Student: What surface does this 67-residue minibinder cover on its target, a YopX protein domain-containing protein from Bacillus?

The target sequence is: MIKFRAYDKHRKVMCDVLNINFDSDIIHIKNPKTNEYWGRELKELNMLQFIGQNDSKGAKIYEGDIIETSQYRWVVEPIGSRDRDGQIGICVSVNGNGENWPVDESILSGTVIGNIFVNPELLEN

The starting binder is: MTDQEFFEYVKKEAFERLAKAFREENGVELDEEDEEQIREYLRENVQEIIAAFRSGSFKPRTLKRRR

Predicted complex (target, then binder):
Amino acid sequence: MIKFRAYDKHRKVMCDVLNINFDSDIIHIKNPKTNEYWGRELKELNMLQFIGQNDSKGAKIYEGDIIETSQYRWVVEPIGSRDRDGQIGICVSVNGNGENWPVDESILSGTVIGNIFVNPELLEN
Amino acid sequence: MTDQEFFEYVKKEAFERLAKAFREENGVELDEEDEEQIREYLRENVQEIIAAFRSGSFKPRTLKRRR
């Protein structure tokens, strides 16, 4: 399944991507909490792809998400940033030694608690 | 490469690969209607195409000429 979210840098909200118009270069986005929608240029957004895996509660995991497990919080890295054989996404611990870990069953047993754009406070040491 | 540069690359490269596959499948050079058919496919599949380029997995679909 292919799905994107987009963080709107101006309004500072995470949105669903409705469509991308290749003729106008406008990306149409919707705030899922308010159902408002509008257009943005790509430079005004952080585009974030669904990694193809869900957390323990069935929520879709996107690039930049913060997943909480029993020991650590993990940031999901961009797809392809550390790809070696690499079909499983990669995440990095926040409150450990910055260790890289595949988004495997041990990570998927956790829950998405936010993302680095809307919830940067979750990255504190 | 900036995200904008990447989008421009994807638009150009996806069209060229689809056009190549189109010529091979249909045994023809493209006319204006064929090009519009390809552009329609691009407009309908933008997110899938972008995702495929980000992962390096884009394989152009073989389109049959509509006429």

Tutor: Two binder helices lie across target strands, loops and part of a helix. They cover a hydrophobic patch that includes target Ile2, Phe4, Ile20 and Phe22, bordered by the acidic Asp23, Asp25 and Glu63. All structures and outcomes here are computed predictions, with nothing measured in an experiment.

Student: What happens on swapping binder phenylalanine 7 to isoleucine and glutamate 48 to leucine?

Tutor: Predicted binding is far weaker. Binder Phe7 rests against target Ile20, Phe22, Ile27 and Leu42, and binder Glu48 against target Ile2. The variant cannot be placed reliably. Losing the broad aromatic ring may be costly, but the two effects cannot be separated.

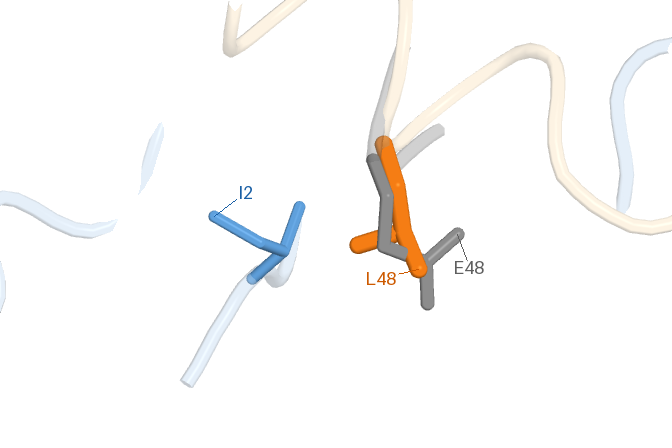
Glutamate 48 to leucine near target Ile2, with the old side chain gray, the new one orange and target residues blue. Each close-up shows one of several predicted models, with close polar atoms joined by dashes; the text goes by what most predictions agree on, which may be fewer bonds.

Student: And aspartate 3 to lysine with glutamine 47 to arginine?

Tutor: This ranks far worse than the start. Originally binder Asp3 meets target Leu42, and binder Gln47 lies on target Phe4 and Ile20. A charged arginine may suit those nonpolar neighbors poorly, though no dependable structure emerges to show it.

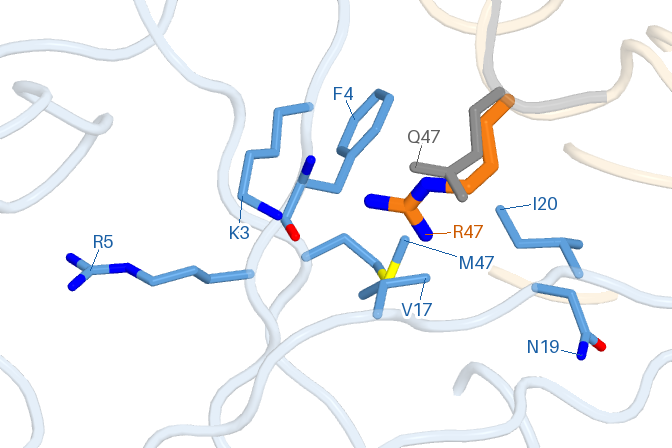
Glutamine 47 to arginine near target Phe4, Val17 and Ile20.

Student: What about valine 46 to glycine?

Tutor: Predicted binding is far stronger, making this the best design so far. Binder Val46 presses on target Ile20 and Phe22, which glycine only grazes. Some contacts go elsewhere, but binder Phe7, Val10 and Arg43 gain target Asp25, Phe22 and Asn21, respectively. Glycine usually destabilizes a helix, yet removing the side chain here probably lets this one settle against the target.

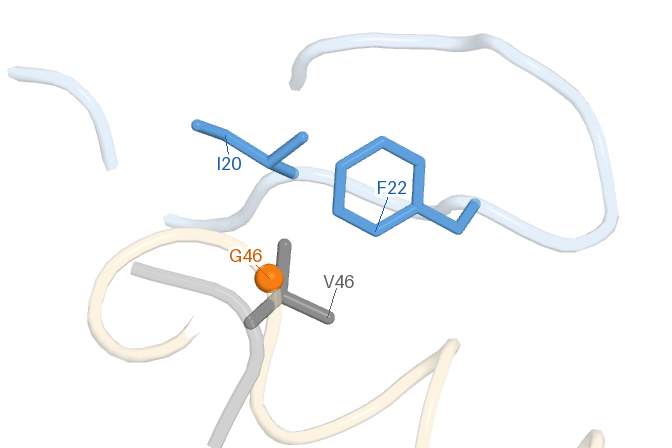
Valine 46 to glycine beside target Ile20 and Phe22.

Student: Keeping Gly46, how do binder leucine 42 to histidine and arginine 54 to glutamate fare?

Tutor: They rank much worse. Binder Arg54 hydrogen-bonds to target Gln49 and forms a salt bridge with target Glu63. Glutamate pairs with target Lys3 instead, and the binder shifts, perhaps through repulsion from Glu63. Binder His42 also leans on target Phe22, which leucine only brushes, so either swap could be responsible.

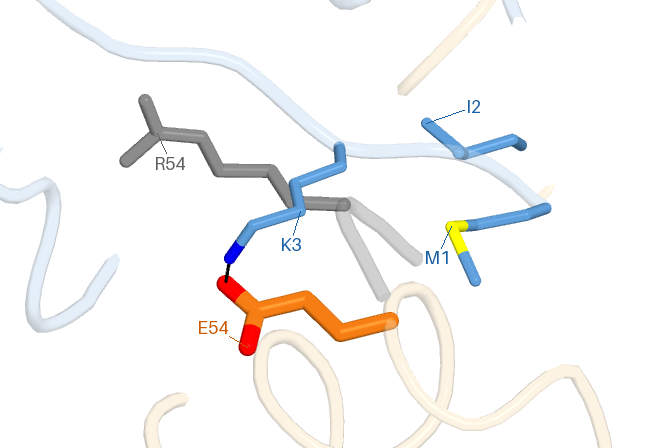
Arginine 54 to glutamate near target Met1, Ile2 and Lys3.

Student: What of aspartate 3 to asparagine with arginine 54 to glutamine?

Tutor: Predicted binding is about the same, and neither swap is kept. The binder repositions, trading the Arg54 salt bridge for a hydrogen bond from Gln54 to the backbone of target Ser81. Binder Asn3 bonds to target Glu63, Ser81 and the Met47 backbone. These gains may offset the losses.

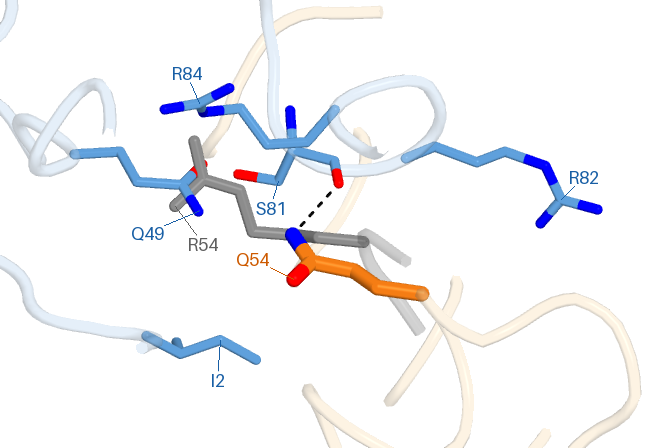
Arginine 54 to glutamine near target Gln49 and Ser81.

Student: And lysine 11 to leucine?

Tutor: That is expected to be a far weaker binder. Binder Lys11 lies along target Phe22 and forms a salt bridge with target Asp25. The variant's placement is uncertain, but leucine offers hydrocarbon without charge, which suggests that the charge matters.

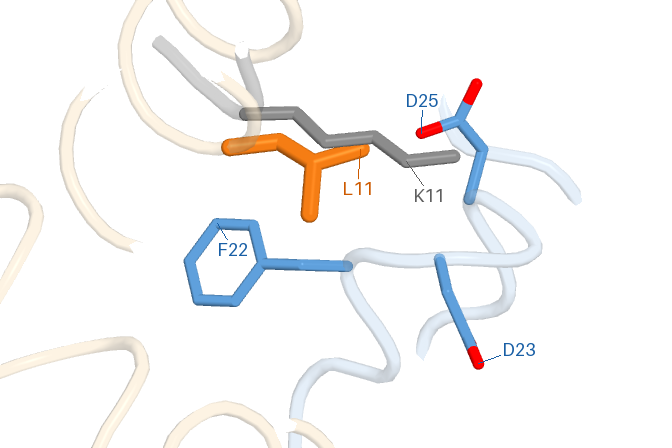
Lysine 11 to leucine near target Phe22, Asp23 and Asp25.

Student: How about glutamine 47 to isoleucine?

Tutor: It ranks better, so Ile47 joins Gly46 in the best design so far. Glutamine's hydrogen bonds to the backbone of target Phe4, Val17 and Leu18 disappear, while isoleucine keeps the packing against target Phe4, Val17 and Ile20 and adds Asn19. Backbone hydrogen bonds also form from binder Leu42 to target Phe22 and from binder Gly46 to target Ile20. A snugger fit plausibly outweighs the lost bonds.

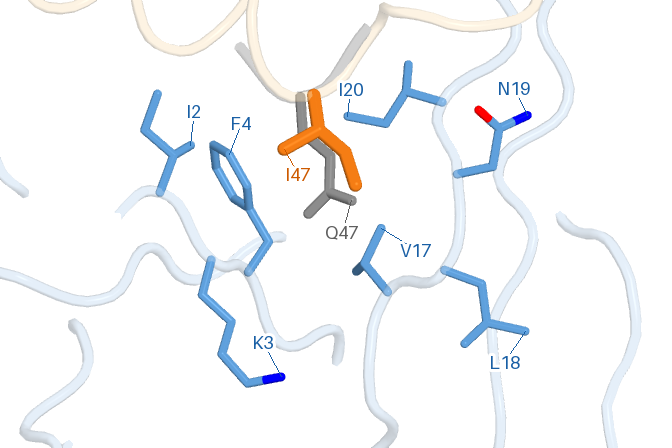
Glutamine 47 to isoleucine among target Phe4, Val17, Asn19 and Ile20.

Student: What does isoleucine 50 to leucine do?

Tutor: It makes predicted binding much weaker. Binder Ile50 sits against target Phe4 and Phe22, and with leucine no trustworthy arrangement appears. The side chains are equal in size, so their different branching may matter among these particular neighbors.

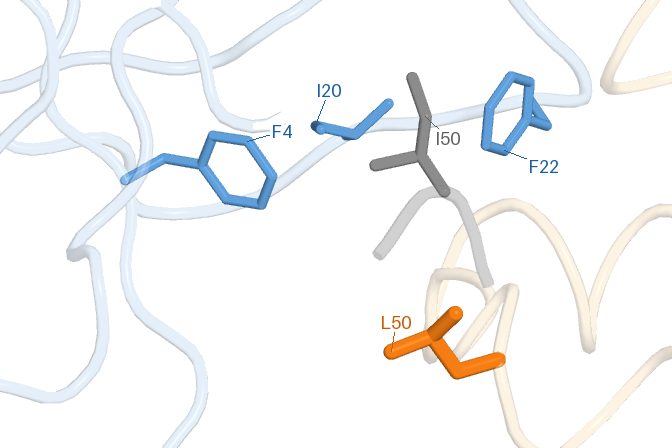
Isoleucine 50 to leucine near target Phe4, Ile20 and Phe22.

Student: And aspartate 3 to glutamate with phenylalanine 7 to threonine?

Tutor: The pair ranks far worse, and its contacts cannot be read reliably. Binder Asp3 hardly reaches target Leu42, whereas binder Phe7 spans target Ile20, Phe22, Asp25 and Leu42. Small, polar threonine is the likelier cause, although it is not isolated.

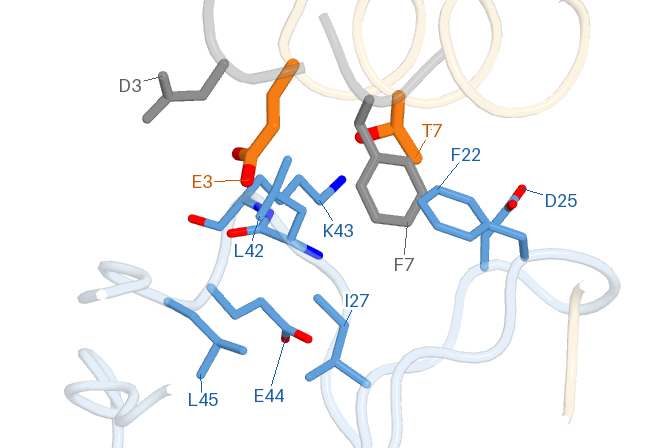
Phenylalanine 7 to threonine and aspartate 3 to glutamate near target Phe22, Ile27 and Leu42.

Student: What about glycine 46 to proline with isoleucine 47 to leucine?

Tutor: Predicted binding is far weaker. Proline contacts target Ile20 and Phe22, but it restores bulk, lacks a backbone amide hydrogen and may bend the helix. Binder Leu47 misses target Asn19, and binder Leu42 loses its backbone bond to target Phe22. Both swaps could contribute.

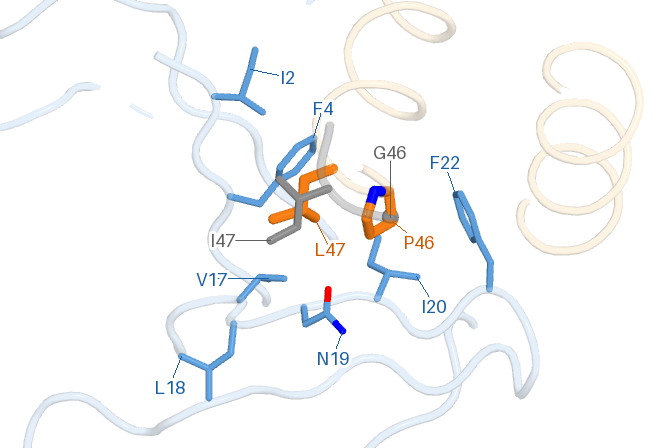
Glycine 46 to proline and isoleucine 47 to leucine near target Phe4, Asn19, Ile20 and Phe22.

Student: And binder leucine 42 to glutamine with arginine 54 to asparagine?

Tutor: A much weaker binder is expected. Binder Leu42 normally holds target Phe22, while binder Arg54 reaches target Phe4, Gln49 and Glu63. Glutamine is more polar than leucine, and asparagine is short and uncharged. Either might loosen the fit, but the variant has no clear position to inspect.

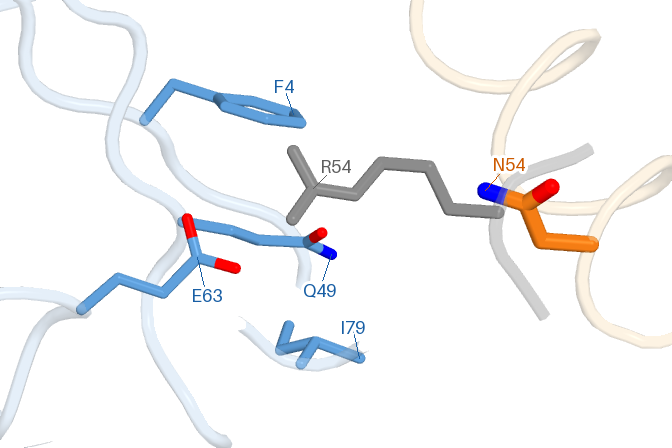
Arginine 54 to asparagine near target Phe4, Gln49 and Glu63.

Student: How do binder leucine 42 to isoleucine and glutamate 48 to leucine compare?

Tutor: They rank far worse. Binder Ile42 still touches target Phe22 but loses the backbone bond, and binder Arg39 and Arg43 lose their links to target Asp23 and Asn19, respectively. New packing, including binder Leu48 on target Ile2, apparently cannot compensate.

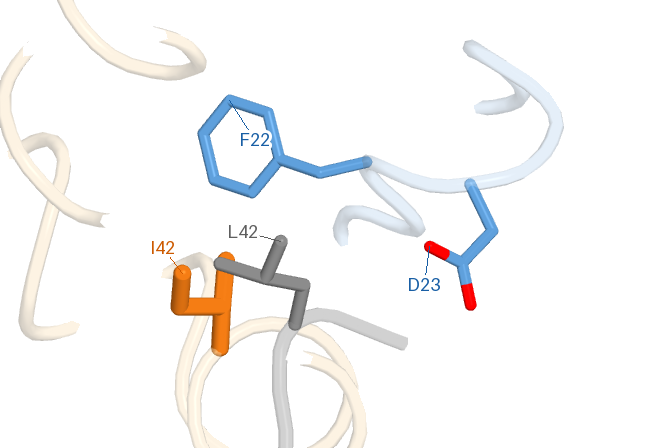
Binder leucine 42 to isoleucine beside target Phe22 and Asp23.

Student: What about arginine 39 to asparagine?

Tutor: Predicted binding becomes much weaker. Binder Arg39 rests on target Asp23, whereas asparagine finds no lasting partner. The backbone bonds to target Phe22 and Ile20 vanish too. A long, positive side chain near that acidic loop may help seat the helix.

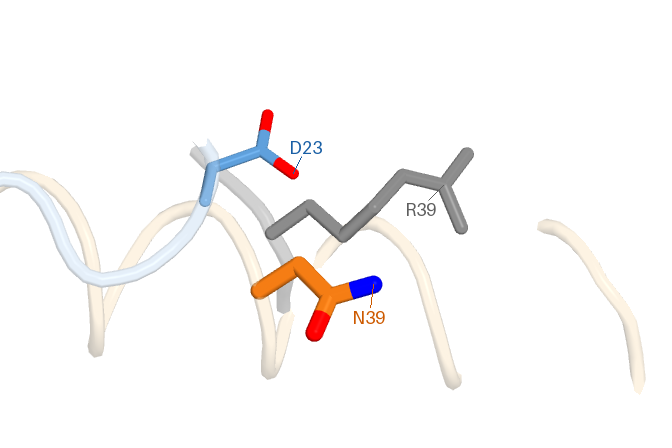
Arginine 39 to asparagine near target Asp23.

Student: And binder leucine 42 to methionine?

Tutor: It ranks far worse. Methionine keeps contact with target Phe22, but the backbone bonds to that residue and target Ile20 are lost, and binder Arg39 leaves target Asp23. This single swap suggests that leucine's shape matters beyond its hydrophobicity.

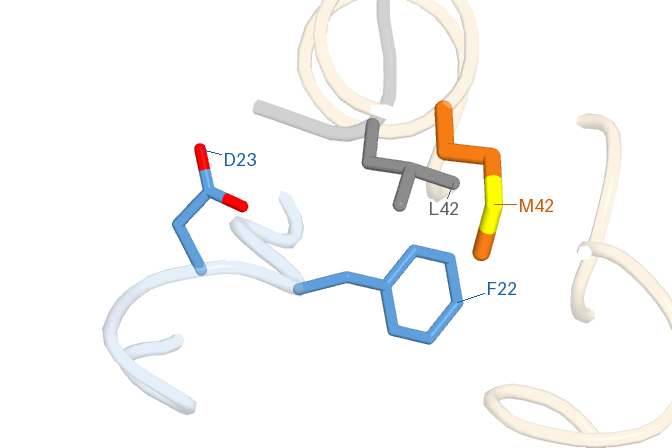
Binder leucine 42 to methionine beside target Phe22 and Asp23.

Student: What happens with isoleucine 47 to histidine and isoleucine 50 to leucine?

Tutor: Predicted binding is stronger, and both enter the best design so far. Binder His47 retains target Phe4, Val17, Asn19 and Ile20 and adds a hydrogen bond to the Val17 backbone. Binder Leu50 touches target Ile20 as well as Phe4 and Phe22. Binder Lys11 gains a bond to the target Asp23 backbone, though binder Gly46 loses its backbone bond. Since Leu50 ranks far worse alongside Ile47, its effect appears to depend on this neighbor one helical turn away.

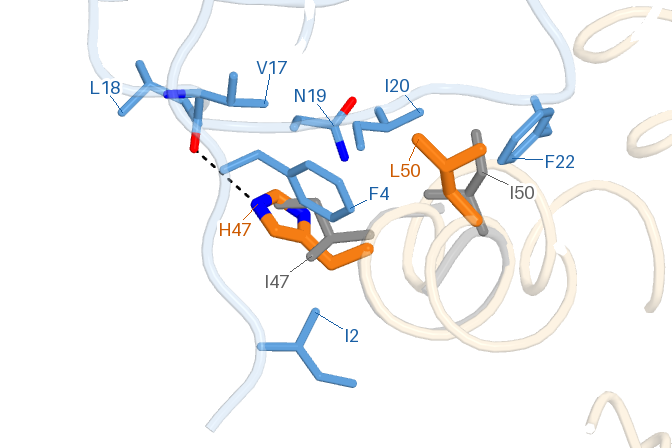
Isoleucine 47 to histidine and isoleucine 50 to leucine near target Phe4, Val17, Ile20 and Phe22.

Student: And arginine 39 to tyrosine with phenylalanine 53 to glutamine?

Tutor: This ranks much worse. Binder Tyr39 still meets target Asp23, and binder position 53 makes no stable target contact either way. Binder Gly46 even regains its backbone bond, so the contacts explain little. Lost charge or poorer packing within the binder is possible.

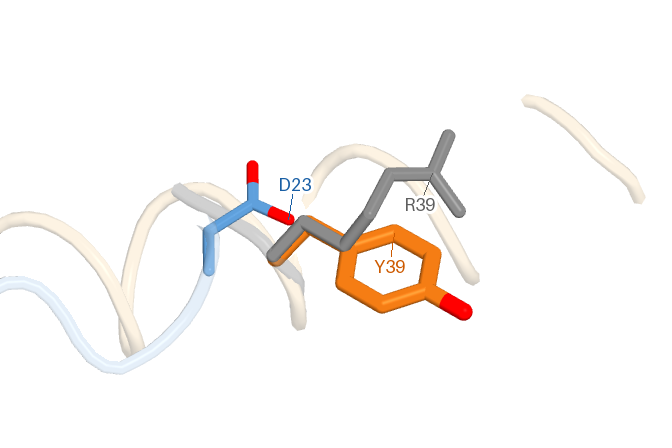
Arginine 39 to tyrosine near target Asp23.

Student: How about alanine 51 to serine?

Tutor: The ranking is essentially unchanged, and alanine stays. Both side chains touch target Ile2, and serine adds a hydrogen bond to target Gln49. That bond may only repay the cost of taking the hydroxyl away from water.

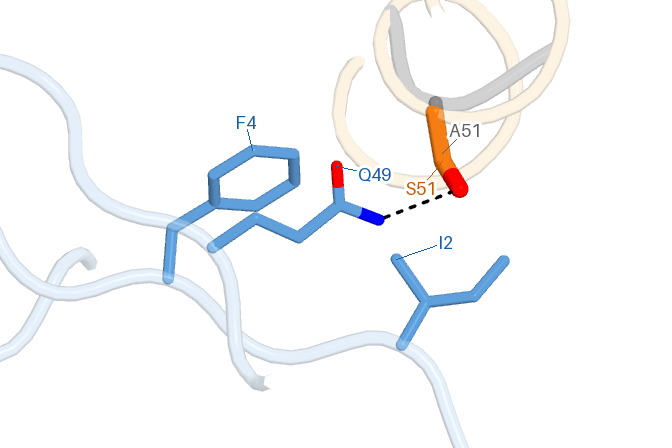
Alanine 51 to serine near target Ile2, Phe4 and Gln49.

Student: And glycine 46 to glutamate?

Tutor: Predicted binding is far weaker. Binder Gly46 just skims target Ile20 and Phe22, and the variant finds no convincing placement. Taken with valine and proline, glutamate suggests there is little room here, and its charge probably suits this hydrophobic spot poorly.

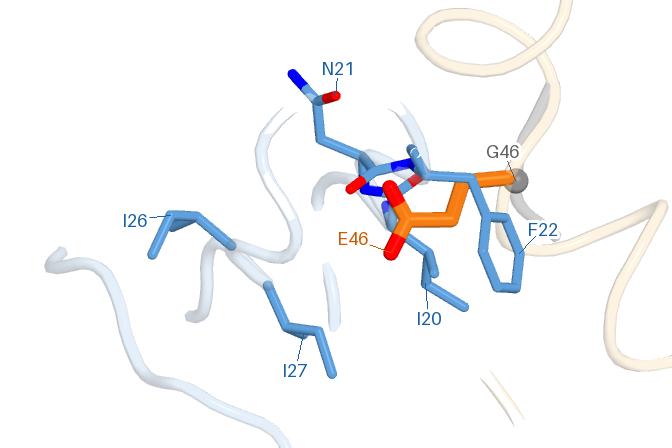
Glycine 46 to glutamate near target Ile20, Asn21 and Phe22.

Student: Which design ranks best overall?

Tutor: The one combining valine 46 to glycine, glutamine 47 to histidine and isoleucine 50 to leucine. It ranks far better than the start, and its interface is confidently predicted.

Its sequence is: MTDQEFFEYVKKEAFERLAKAFREENGVELDEEDEEQIREYLRENGHEILAAFRSGSFKPRTLKRRR

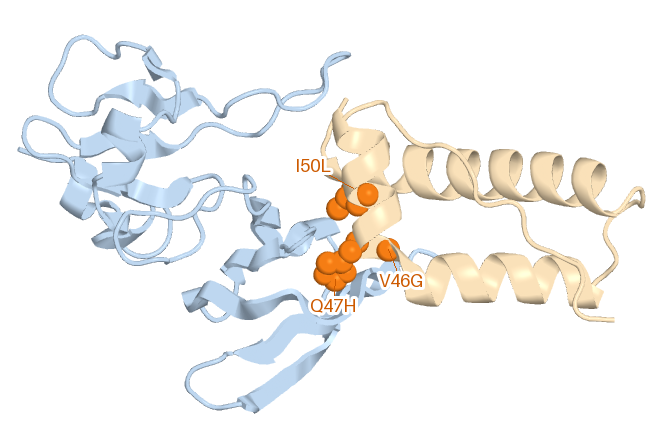
The whole final complex, with the target pale blue, the binder pale orange and side chains that differ from the start as orange spheres.

Student: So what does this target want from a binder?

Tutor: The predictions favor close, well-shaped coverage of target Phe4, Ile20 and Phe22. On the binder, that means glycine at 46, leucine at 42 and probably an aromatic ring at 7. Histidine at 47, which both packs and hydrogen-bonds, works together with leucine at 50.

Around that core, they favor long, positive side chains facing the target's acids: binder Lys11 by target Asp25, and binder Arg39 by target Asp23. Binder Arg43 and Arg54 form salt bridges with target Asp23 and Glu63, although Arg43 is never varied and one repositioned variant does about as well without Arg54.

They disfavor bulk at binder position 46, removing the charge at 11 or 39, and treating similar hydrophobic side chains as interchangeable. An extra hydrogen bond alone need not strengthen predicted binding.